Reading the interface between an antibody Fv and Hfq

The starting design was an antibody Fv modelled against a strand-rich face of Hfq, an RNA-binding protein from Polycladospora coralii.

Target sequence: MAKKQLNIQEAFLSELKNKSIPCTMFLTNGFQYKGKVIGFDTYSVMLEADGKQQVVFKHVISTIVPSKKIDTRQYTG

Starting design: VH: QVQLQQSGDDLVKPGASVKLSCKASGYDFALYTMDWIKQRPGQGLEWIGRIVPILRKTYYNEIFKGKATLTVDISSSTAYIQLSSLSSEDSAVYFCARLLSTSQSLAYWGQGTSVTVSS VL: DIQMTQSPASLSASVGETVTITCRTSGDISYYLAWYQQKQGKSPQLLVYNYDRLADGVPSRFSGSGSVTQYTLKISSLQPEDFGNYYCQHYGNLPFTFGGGTKVEIK

Predicted complex (target, then binder):
Amino acid sequence: MAKKQLNIQEAFLSELKNKSIPCTMFLTNGFQYKGKVIGFDTYSVMLEADGKQQVVFKHVISTIVPSKKIDTRQYTG
Amino acid sequence: QVQLQQSGDDLVKPGASVKLSCKASGYDFALYTMDWIKQRPGQGLEWIGRIVPILRKTYYNEIFKGKATLTVDISSSTAYIQLSSLSSEDSAVYFCARLLSTSQSLAYWGQGTSVTVSS
Amino acid sequence: DIQMTQSPASLSASVGETVTITCRTSGDISYYLAWYQQKQGKSPQLLVYNYDRLADGVPSRFSGSGSVTQYTLKISSLQPEDFGNYYCQHYGNLPFTFGGGTKVEIK
Repeated sequence: MAKKQLNIQEAFLSELKNKSIPCTMFLTNGFQYKGKVIGFDTYSVMLEADGKQQVVFKHVISTIVPSKKIDTRQYTG
Repeated sequence: QVQLQQSGDDLVKPGASVKLSCKASGYDFALYTMDWIKQRPGQGLEWIGRIVPILRKTYYNEIFKGKATLTVDISSSTAYIQLSSLSSEDSAVYFCARLLSTSQSLAYWGQGTSVTVSS
Repeated sequence: DIQMTQSPASLSASVGETVTITCRTSGDISYYLAWYQQKQGKSPQLLVYNYDRLADGVPSRFSGSGSVTQYTLKISSLQPEDFGNYYCQHYGNLPFTFGGGTKVEIK
């Protein structure tokens, strides 16, 4: 069995969630949301901002930008 | 202390192009979208489009496709709108605006730039 | 595209009166509606967002209400600084569209 392949998406979302790092989420439809990742699964990311929660399907997410740098060495070399 | 400072008013000839600027300060320019809005004299407001600076991705109201081109210069925290093939219908005040952080509503507006297309 | 029908186009009122402005939408905008005030020669200012939330610094005499396709801005106890133009706007999807505006004048 090959080693678990690097999953950049899972590692990135886990870091944001576990460390409660604020981020900006840009959607493919042009909307932006600022908040914290509080959960995610294969298809979805749950974002919390200003006491409100929303589930965003991953396929409509264009880019997530963290408010501070995260360690990327585990998936960039 | 979000501030949006727009370029000075312009008088232009029909058929020409003009490029208007909107210089932002007081926030991380790359991480917020910038919207542009048109207001003709004595008329209401029309949403022109939006640019996402960090992605340089644009979204246009269909009626402004081919008329307006949105660009940014992140290093100077400046957004631009270029208007082409100007006609009298393009005479208007043009605003840049930024969203409230927690909604898609437009909380911060520049002072507006008046474009007059002379006959 | 969602069309915004704003009424009345103008109204006259005295200081101290209560006025209402109505905005009807051509489709469901899921409460994503804002109200703006614009004084002559100035930029619009956000008054209400998400249909009923006051923007920071906006006096409590302003209130928003509504549902589905009909939304209302109410100005209680009108003050001299409240005269000007008012616009509704939806942001449920792109493109964003604005109502035609309501001019509030002193009687």

Every structure and outcome here was computed, and none was tested in the laboratory. Numbering runs sequentially along each chain; antibody residues are marked heavy or light, and the rest belong to the target.

In CDR-H1, the backbones of heavy Leu31 and Thr33 hydrogen-bonded to target Lys34 and Gln32, and heavy Tyr32 lay against Lys34. In CDR-H2, heavy Val52, Ile54 and Leu55 covered target Phe26, while heavy Arg50 and Tyr59 bonded to the backbone of the target's Thr28–Gly30 turn. In CDR-H3, heavy Leu99 and Gln104 met target Gln32. Heavy Gln104 also joined light Leu94 and Phe96 around target Phe31. Each candidate was compared with the best design so far, the parent sequence.

1. Heavy I54L/L55F/T102G/Q104V was predicted to be strongly deleterious. The swaps reshaped the cover over target Phe26 and removed side chains that had touched Asp50 and bonded to the Gln32 backbone. Valine cannot make that bond, but without a reliable pose the cause stayed uncertain.

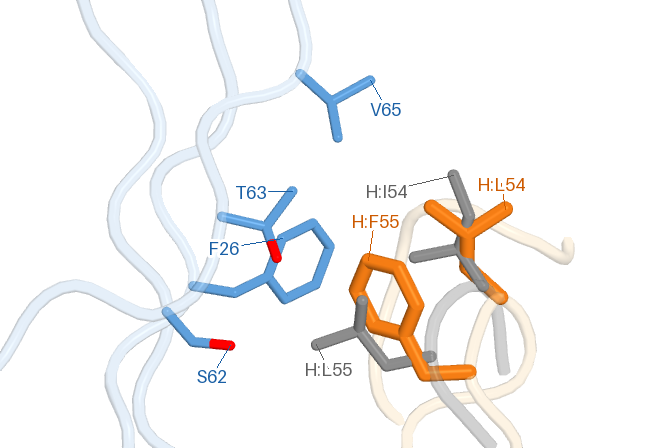
Heavy L55F and I54L near target Phe26, Thr63 and Val65, with old side chains gray, new ones orange and target residues blue. Each close-up shows one of several predicted models, with close polar atoms joined by dashes; some don't hold up in repeat predictions, and the text doesn't count them.

2. Heavy Y32D/L55F/Q104V with light F96Y was predicted to diminish binding sharply. Aspartate might seem a good partner for target Lys34, but it replaced a ring that had lain against that lysine. No dependable pose emerged, and the two swaps shared with the previous candidate were also suspects.

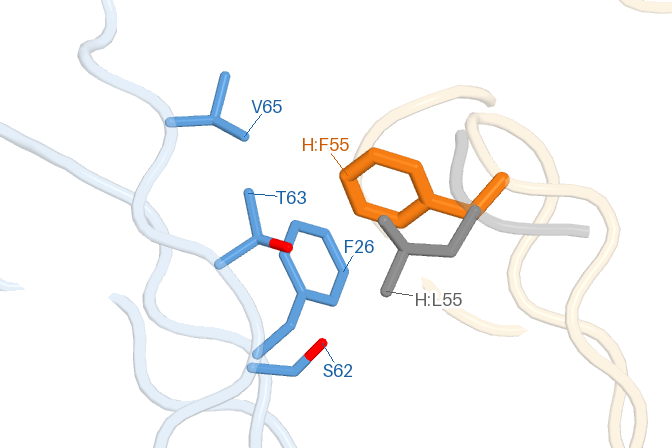
Heavy L55F beside target Phe26, Ser62, Thr63 and Val65.

3. For heavy T33L/R50N, the predicted effect was severely deleterious. Heavy Thr33 had rested on target Gln32, and heavy Arg50 had reached the Gly30 backbone. Asparagine may have been too short to keep that bond, although the complex was too uncertain to tell.

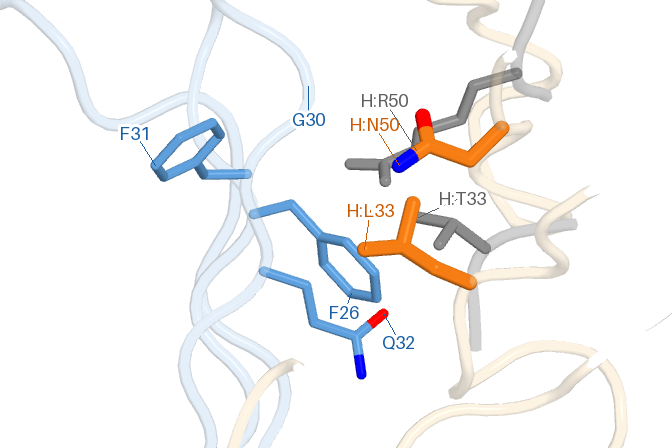
Heavy T33L and R50N with target Phe26, Gly30, Phe31 and Gln32.

4. Heavy R50Q/Y59I was predicted to weaken binding greatly. Both original side chains had bonded to the backbone of the target's turn, and the tyrosine had also covered Thr28, Asn29 and Gly30. Giving up arginine's reach and the flat ring together plausibly loosened this grip; no trustworthy pose remained.

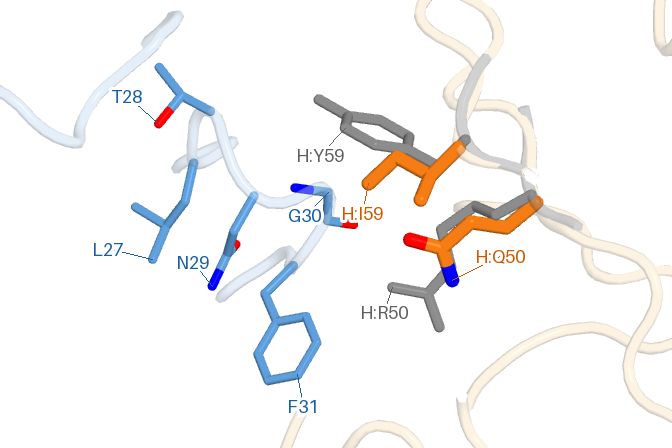
Heavy Y59I and R50Q, laid onto the parent's pose, by target Thr28, Asn29 and Gly30.

5. A large predicted loss of binding followed heavy I54R/L55I/Y59R with light L94A. Charged side chains replaced those lying on target Phe26 and the turn, while alanine offered less surface to Phe31. The candidate could not be placed confidently, so these effects were inseparable.

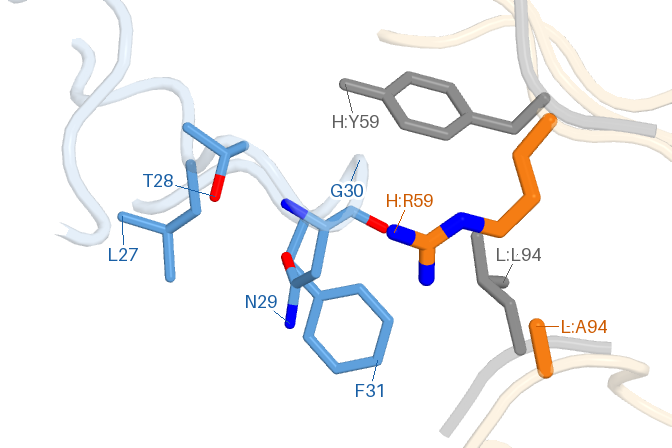
Heavy Y59R and light L94A, laid onto the parent's pose, near target Thr28 through Phe31.

6. Heavy I54V with light R53L/L94Y was predicted to be deleterious. Light Tyr94 kept contact with target Phe31 and added a bond to the Asn29 backbone, and light Leu53 removed a positive charge near target Lys52. Heavy Val54 kept Phe26 but lost Val65. Those apparent gains did not yield a better design, and the contacts left the reason unclear.

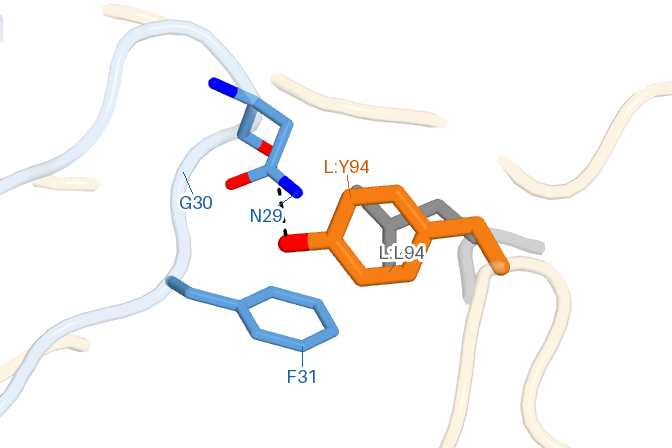
Light L94Y beside target Asn29, Gly30 and Phe31.

7. Binding was predicted to diminish with heavy L55A/L99V. Heavy Ala55 lost target Phe26 and only grazed Thr63, whereas heavy Val99 still met Gln32. The visible loss was at position 55, but the shorter side chain at 99 could also have mattered.

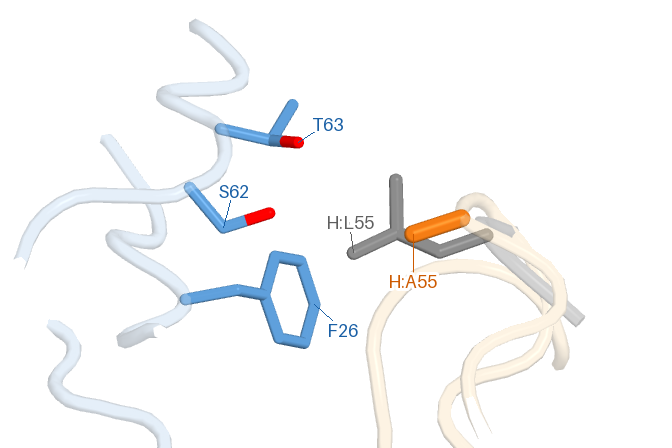
Heavy L55A near target Phe26, Ser62 and Thr63.

8. Heavy S101N/Q104D with light N93S/L94Y was predicted to be highly deleterious, and gave no credible pose. Heavy Ser101 and light Asn93 had been peripheral, but heavy Gln104 had both touched target Phe31 and bonded to the Gln32 backbone. Aspartate, one carbon shorter, may have fallen short of those partners.

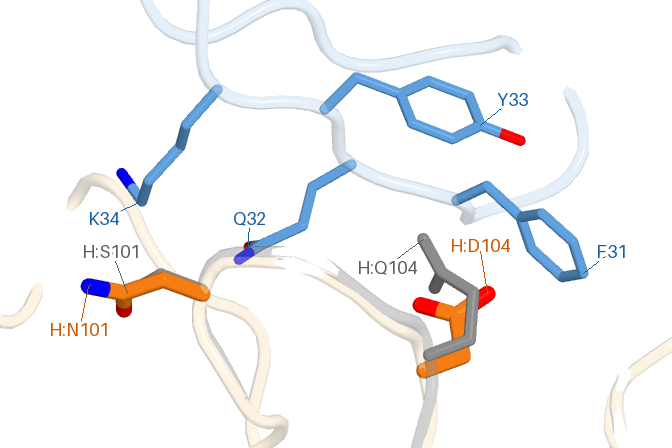
Heavy Q104D and S101N, laid onto the parent's pose, with target Phe31, Gln32, Tyr33 and Lys34.

9. The prediction for heavy T33S/S101N/T102G was deleterious. Heavy Ser33 kept its backbone bond to target Gln32 but stopped packing there, and heavy Gly102 hardly reached Asp50. Heavy Asn101 gained contact with Lys34, while heavy Leu31 switched its backbone bond from Lys34 to Gln32. Trimming the two threonines may have let the loops shift.

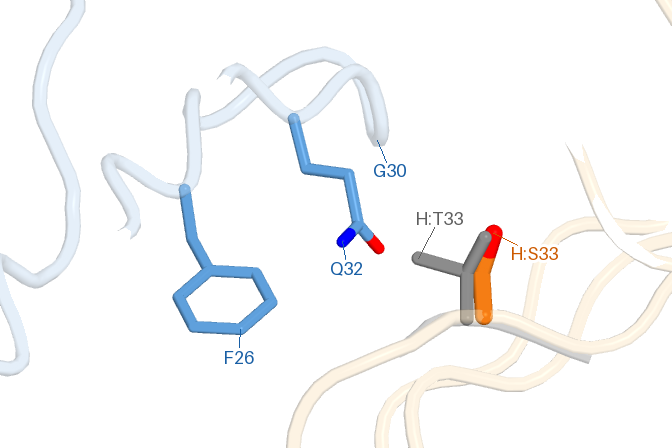
Heavy T33S with target Phe26, Gly30 and Gln32.

10. Heavy Y32T/Y59H/L99M with light R53Y was predicted to diminish binding drastically. It replaced the tyrosines on target Lys34 and the turn, and altered the residues near Gln32 and Lys52. No convincing pose was available to show which change mattered.

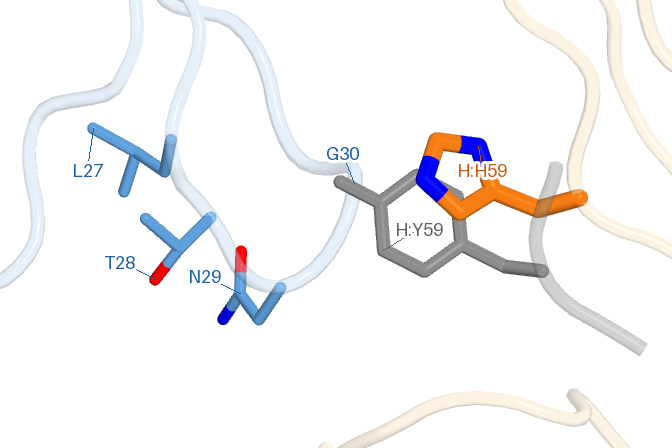
Heavy Y59H beside target Leu27, Thr28, Asn29 and Gly30.

11. Heavy Y32T/Y59H alone was predicted to be deleterious, though less so. Heavy Thr32 only brushed target Gln32 and Lys34. Heavy His59 still covered Asn29 and Gly30 but lost Thr28 and both backbone bonds, and heavy Ile54 slipped off Val65. Smaller side chains apparently covered less, and the two omitted swaps seemed to have deepened the previous loss.

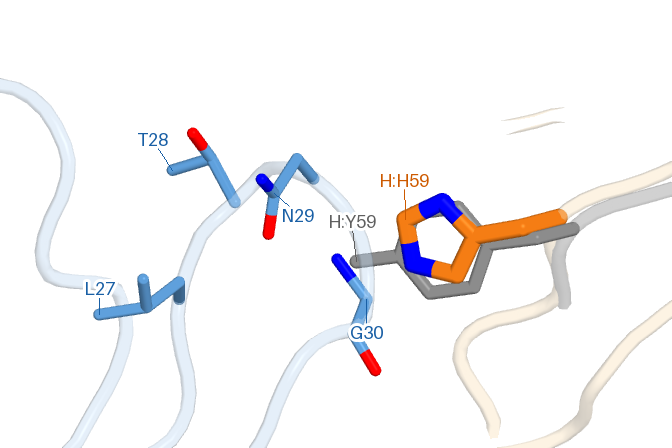
Heavy Y59H against target Thr28, Asn29 and Gly30.

12. With heavy Y32P/L55S, predicted binding fell steeply and the pose became unreliable. Serine removed the leucine that had touched target Phe26 and Thr63. Proline removed the ring on Lys34 and may also have distorted CDR-H1, sitting between two residues whose backbones bonded to the target.

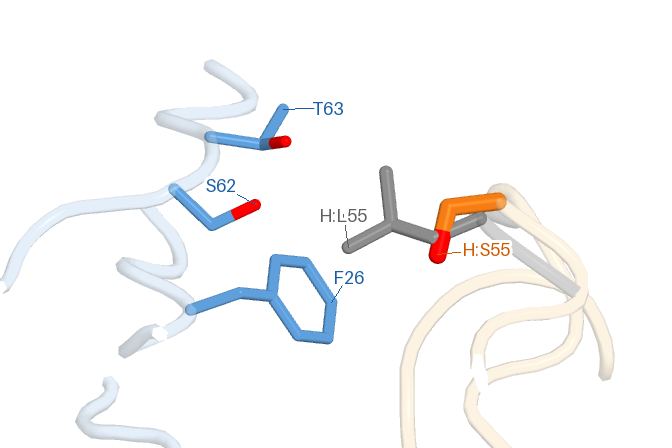
Heavy L55S near target Phe26, Ser62 and Thr63.

13. Heavy Y59F/S101D was predicted to boost binding, and became the parent sequence. Heavy Phe59 gave up the hydroxyl's bonds yet still covered target Thr28, Asn29 and Gly30, suggesting that the ring mattered more. Heavy Asp101 settled against Lys34, which serine had scarcely reached, and opposite charges may have helped. Heavy Leu55 lost contact with Phe26. Neither swap was tested alone.

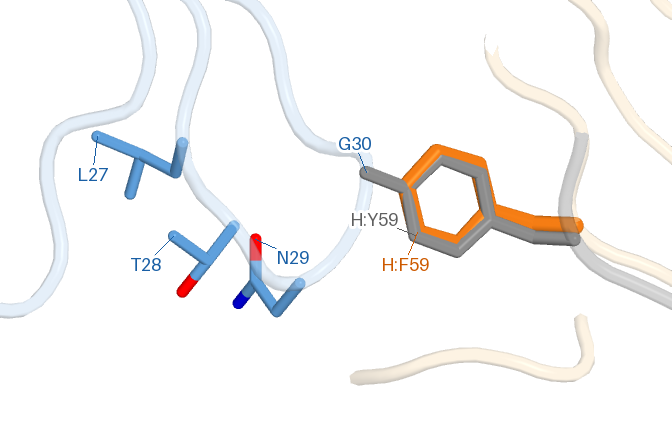
Heavy Y59F beside target Leu27, Thr28, Asn29 and Gly30.

14. Heavy Y32W with light Y32F/L94W/F96V was predicted to be very deleterious. Light Tyr32 had made no steady contact, but the other swaps enlarged the ring on target Lys34 and remodelled both light-chain contacts with Phe31. Crowding or poor fit was plausible, though no firm pose confirmed either.

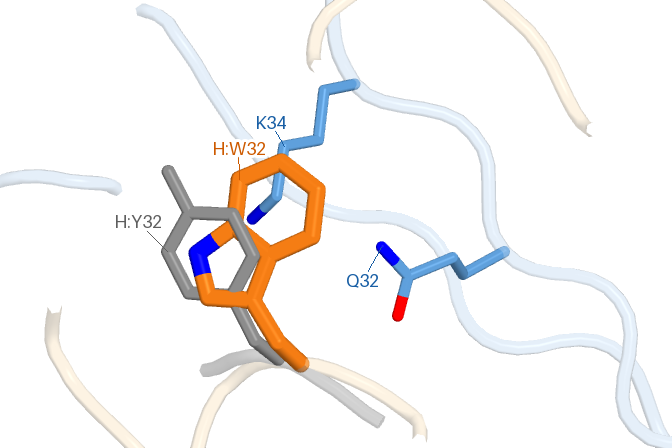
Heavy Y32W with target Gln32 and Lys34.

15. Heavy T33I/L100E/D101N with light N93D was predicted to diminish binding. Heavy Ile33 kept its hold on target Gln32 and added Phe26 and Phe31, while heavy Glu100 and light Asp93 stayed marginal. Heavy Asn101 largely withdrew from Lys34. Losing the charge there, or adding acids without partners, may have outweighed the extra packing.

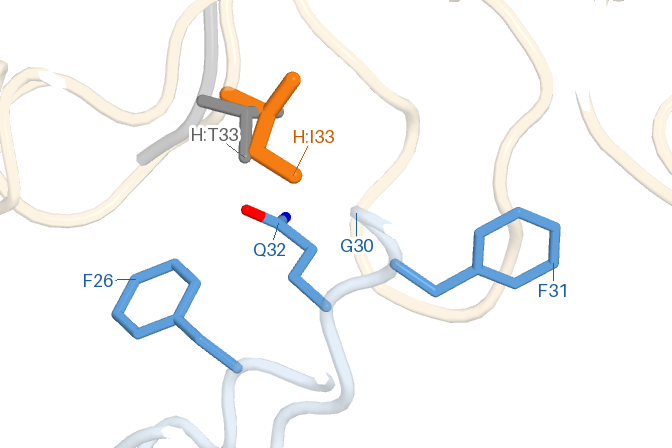
Heavy T33I among target Phe26, Gly30, Phe31 and Gln32.

16. A beneficial effect was predicted for heavy L99I with light Y91A/G92K, which was carried forward. Heavy Ile99 met target Gln32 as leucine had, and both light positions remained at the fringe of Phe31. Elsewhere, heavy Leu55 regained Phe26, light Leu94 gained Gly30, and heavy Asp101 lost its packing on Lys34. The swapped residues' own contacts did not explain the gain, which may have come from the loops resettling.

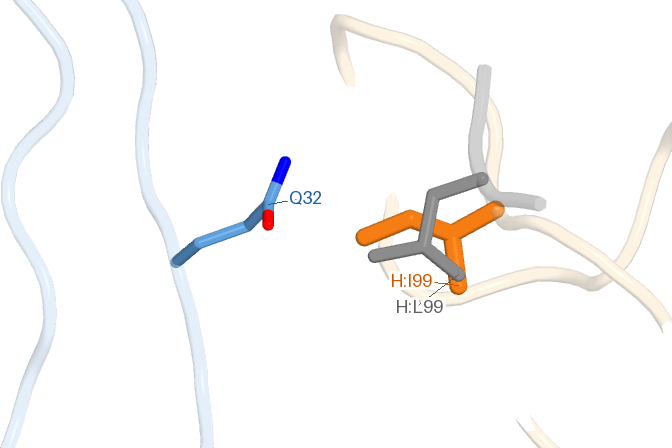
Heavy L99I beside target Gln32.

17. Heavy I54S/L55S/I99L/Q104E was predicted to be beneficial and became the next parent sequence. The serines largely released target Phe26, Thr63 and Val65, and the restored heavy Leu99 stayed on Gln32. Heavy Glu104, as long as glutamine, kept the Phe31 contact and the Gln32 backbone bond. Heavy Leu31 gained a backbone bond to Thr24 and contact with Ser67, while heavy Thr33 moved its packing from Gln32 to Phe26. A smaller CDR-H2 tip may have let CDR-H1 seat better; large side chains at 54 and 55 were evidently dispensable in this setting.

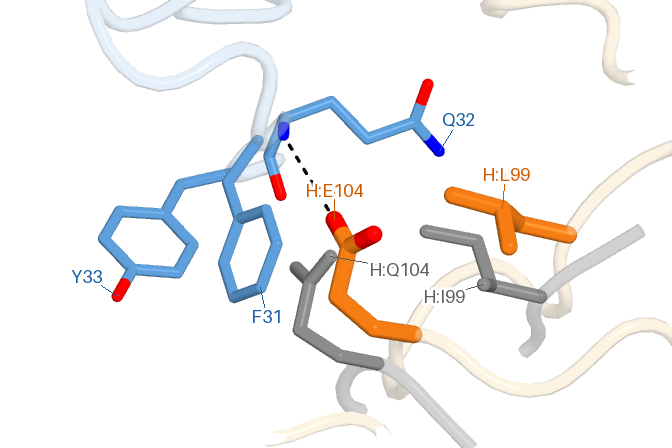
Heavy Q104E and I99L with target Phe31, Gln32 and Tyr33.

18. Heavy Y32V/S54N/S55P/E104K was predicted to diminish binding substantially. Heavy Val32 only skimmed target Lys34, and heavy Lys104 still touched Phe31 but lost the Gln32 backbone bond. Heavy Asp101 ended up off Lys34. Heavy Asn54 remained marginal, and heavy Pro55 gained Thr63, apparently too little to offset the weaker hold on the Gln32–Lys34 strand.

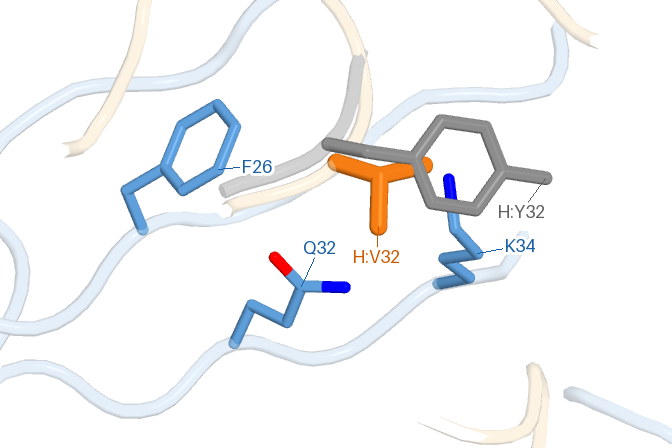
Heavy Y32V near target Phe26, Gln32 and Lys34.

The best design overall was candidate 17, predicted to bind far better than the start, with a confidently modelled interface. It carried heavy I54S/L55S/Y59F/S101D/Q104E and light Y91A/G92K.

Final design: VH: QVQLQQSGDDLVKPGASVKLSCKASGYDFALYTMDWIKQRPGQGLEWIGRIVPSSRKTFYNEIFKGKATLTVDISSSTAYIQLSSLSSEDSAVYFCARLLDTSESLAYWGQGTSVTVSS VL: DIQMTQSPASLSASVGETVTITCRTSGDISYYLAWYQQKQGKSPQLLVYNYDRLADGVPSRFSGSGSVTQYTLKISSLQPEDFGNYYCQHAKNLPFTFGGGTKVEIK

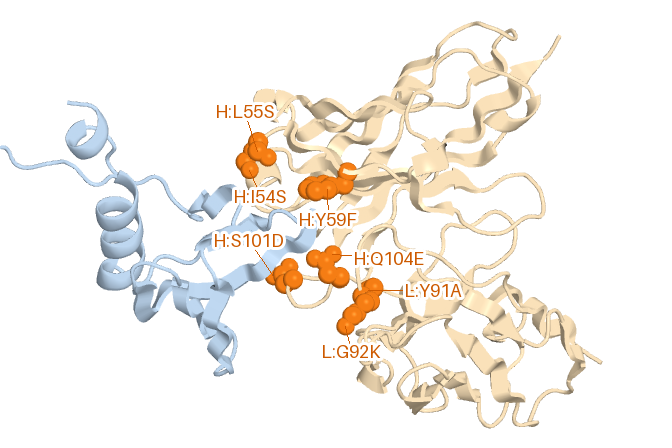
The whole final complex, with the target pale blue, the binder pale orange and side chains that differ from the start as orange spheres.

The predictions favored a binder that gripped the target from Thr28 to Lys34, with support from Phe26. Along the strand, they favored backbone bonds from heavy Leu31 and Thr33, with heavy Tyr32 and the acidic Asp101 against target Lys34. At heavy 104 they favored glutamine or glutamate, long enough to touch Phe31 and able to accept a bond from the Gln32 backbone, with leucine or isoleucine at heavy 99.

At the turn, they favored heavy Arg50 reaching the Gly30 backbone and a six-membered aromatic ring at heavy 59, with no need for a hydroxyl. The nonpolar light Leu94 and Phe96 suited target Phe31. Heavy Val52 and Thr33 covered Phe26, and heavy 54 and 55 could be small and polar.

The predictions disfavored candidates that replaced heavy Tyr32, Thr33 or Arg50, or light Leu94 or Phe96, as well as those with valine, aspartate or lysine at heavy 104. Because swaps always came in groups, these preferences are inferences, and an added contact alone was a poor guide to a better design.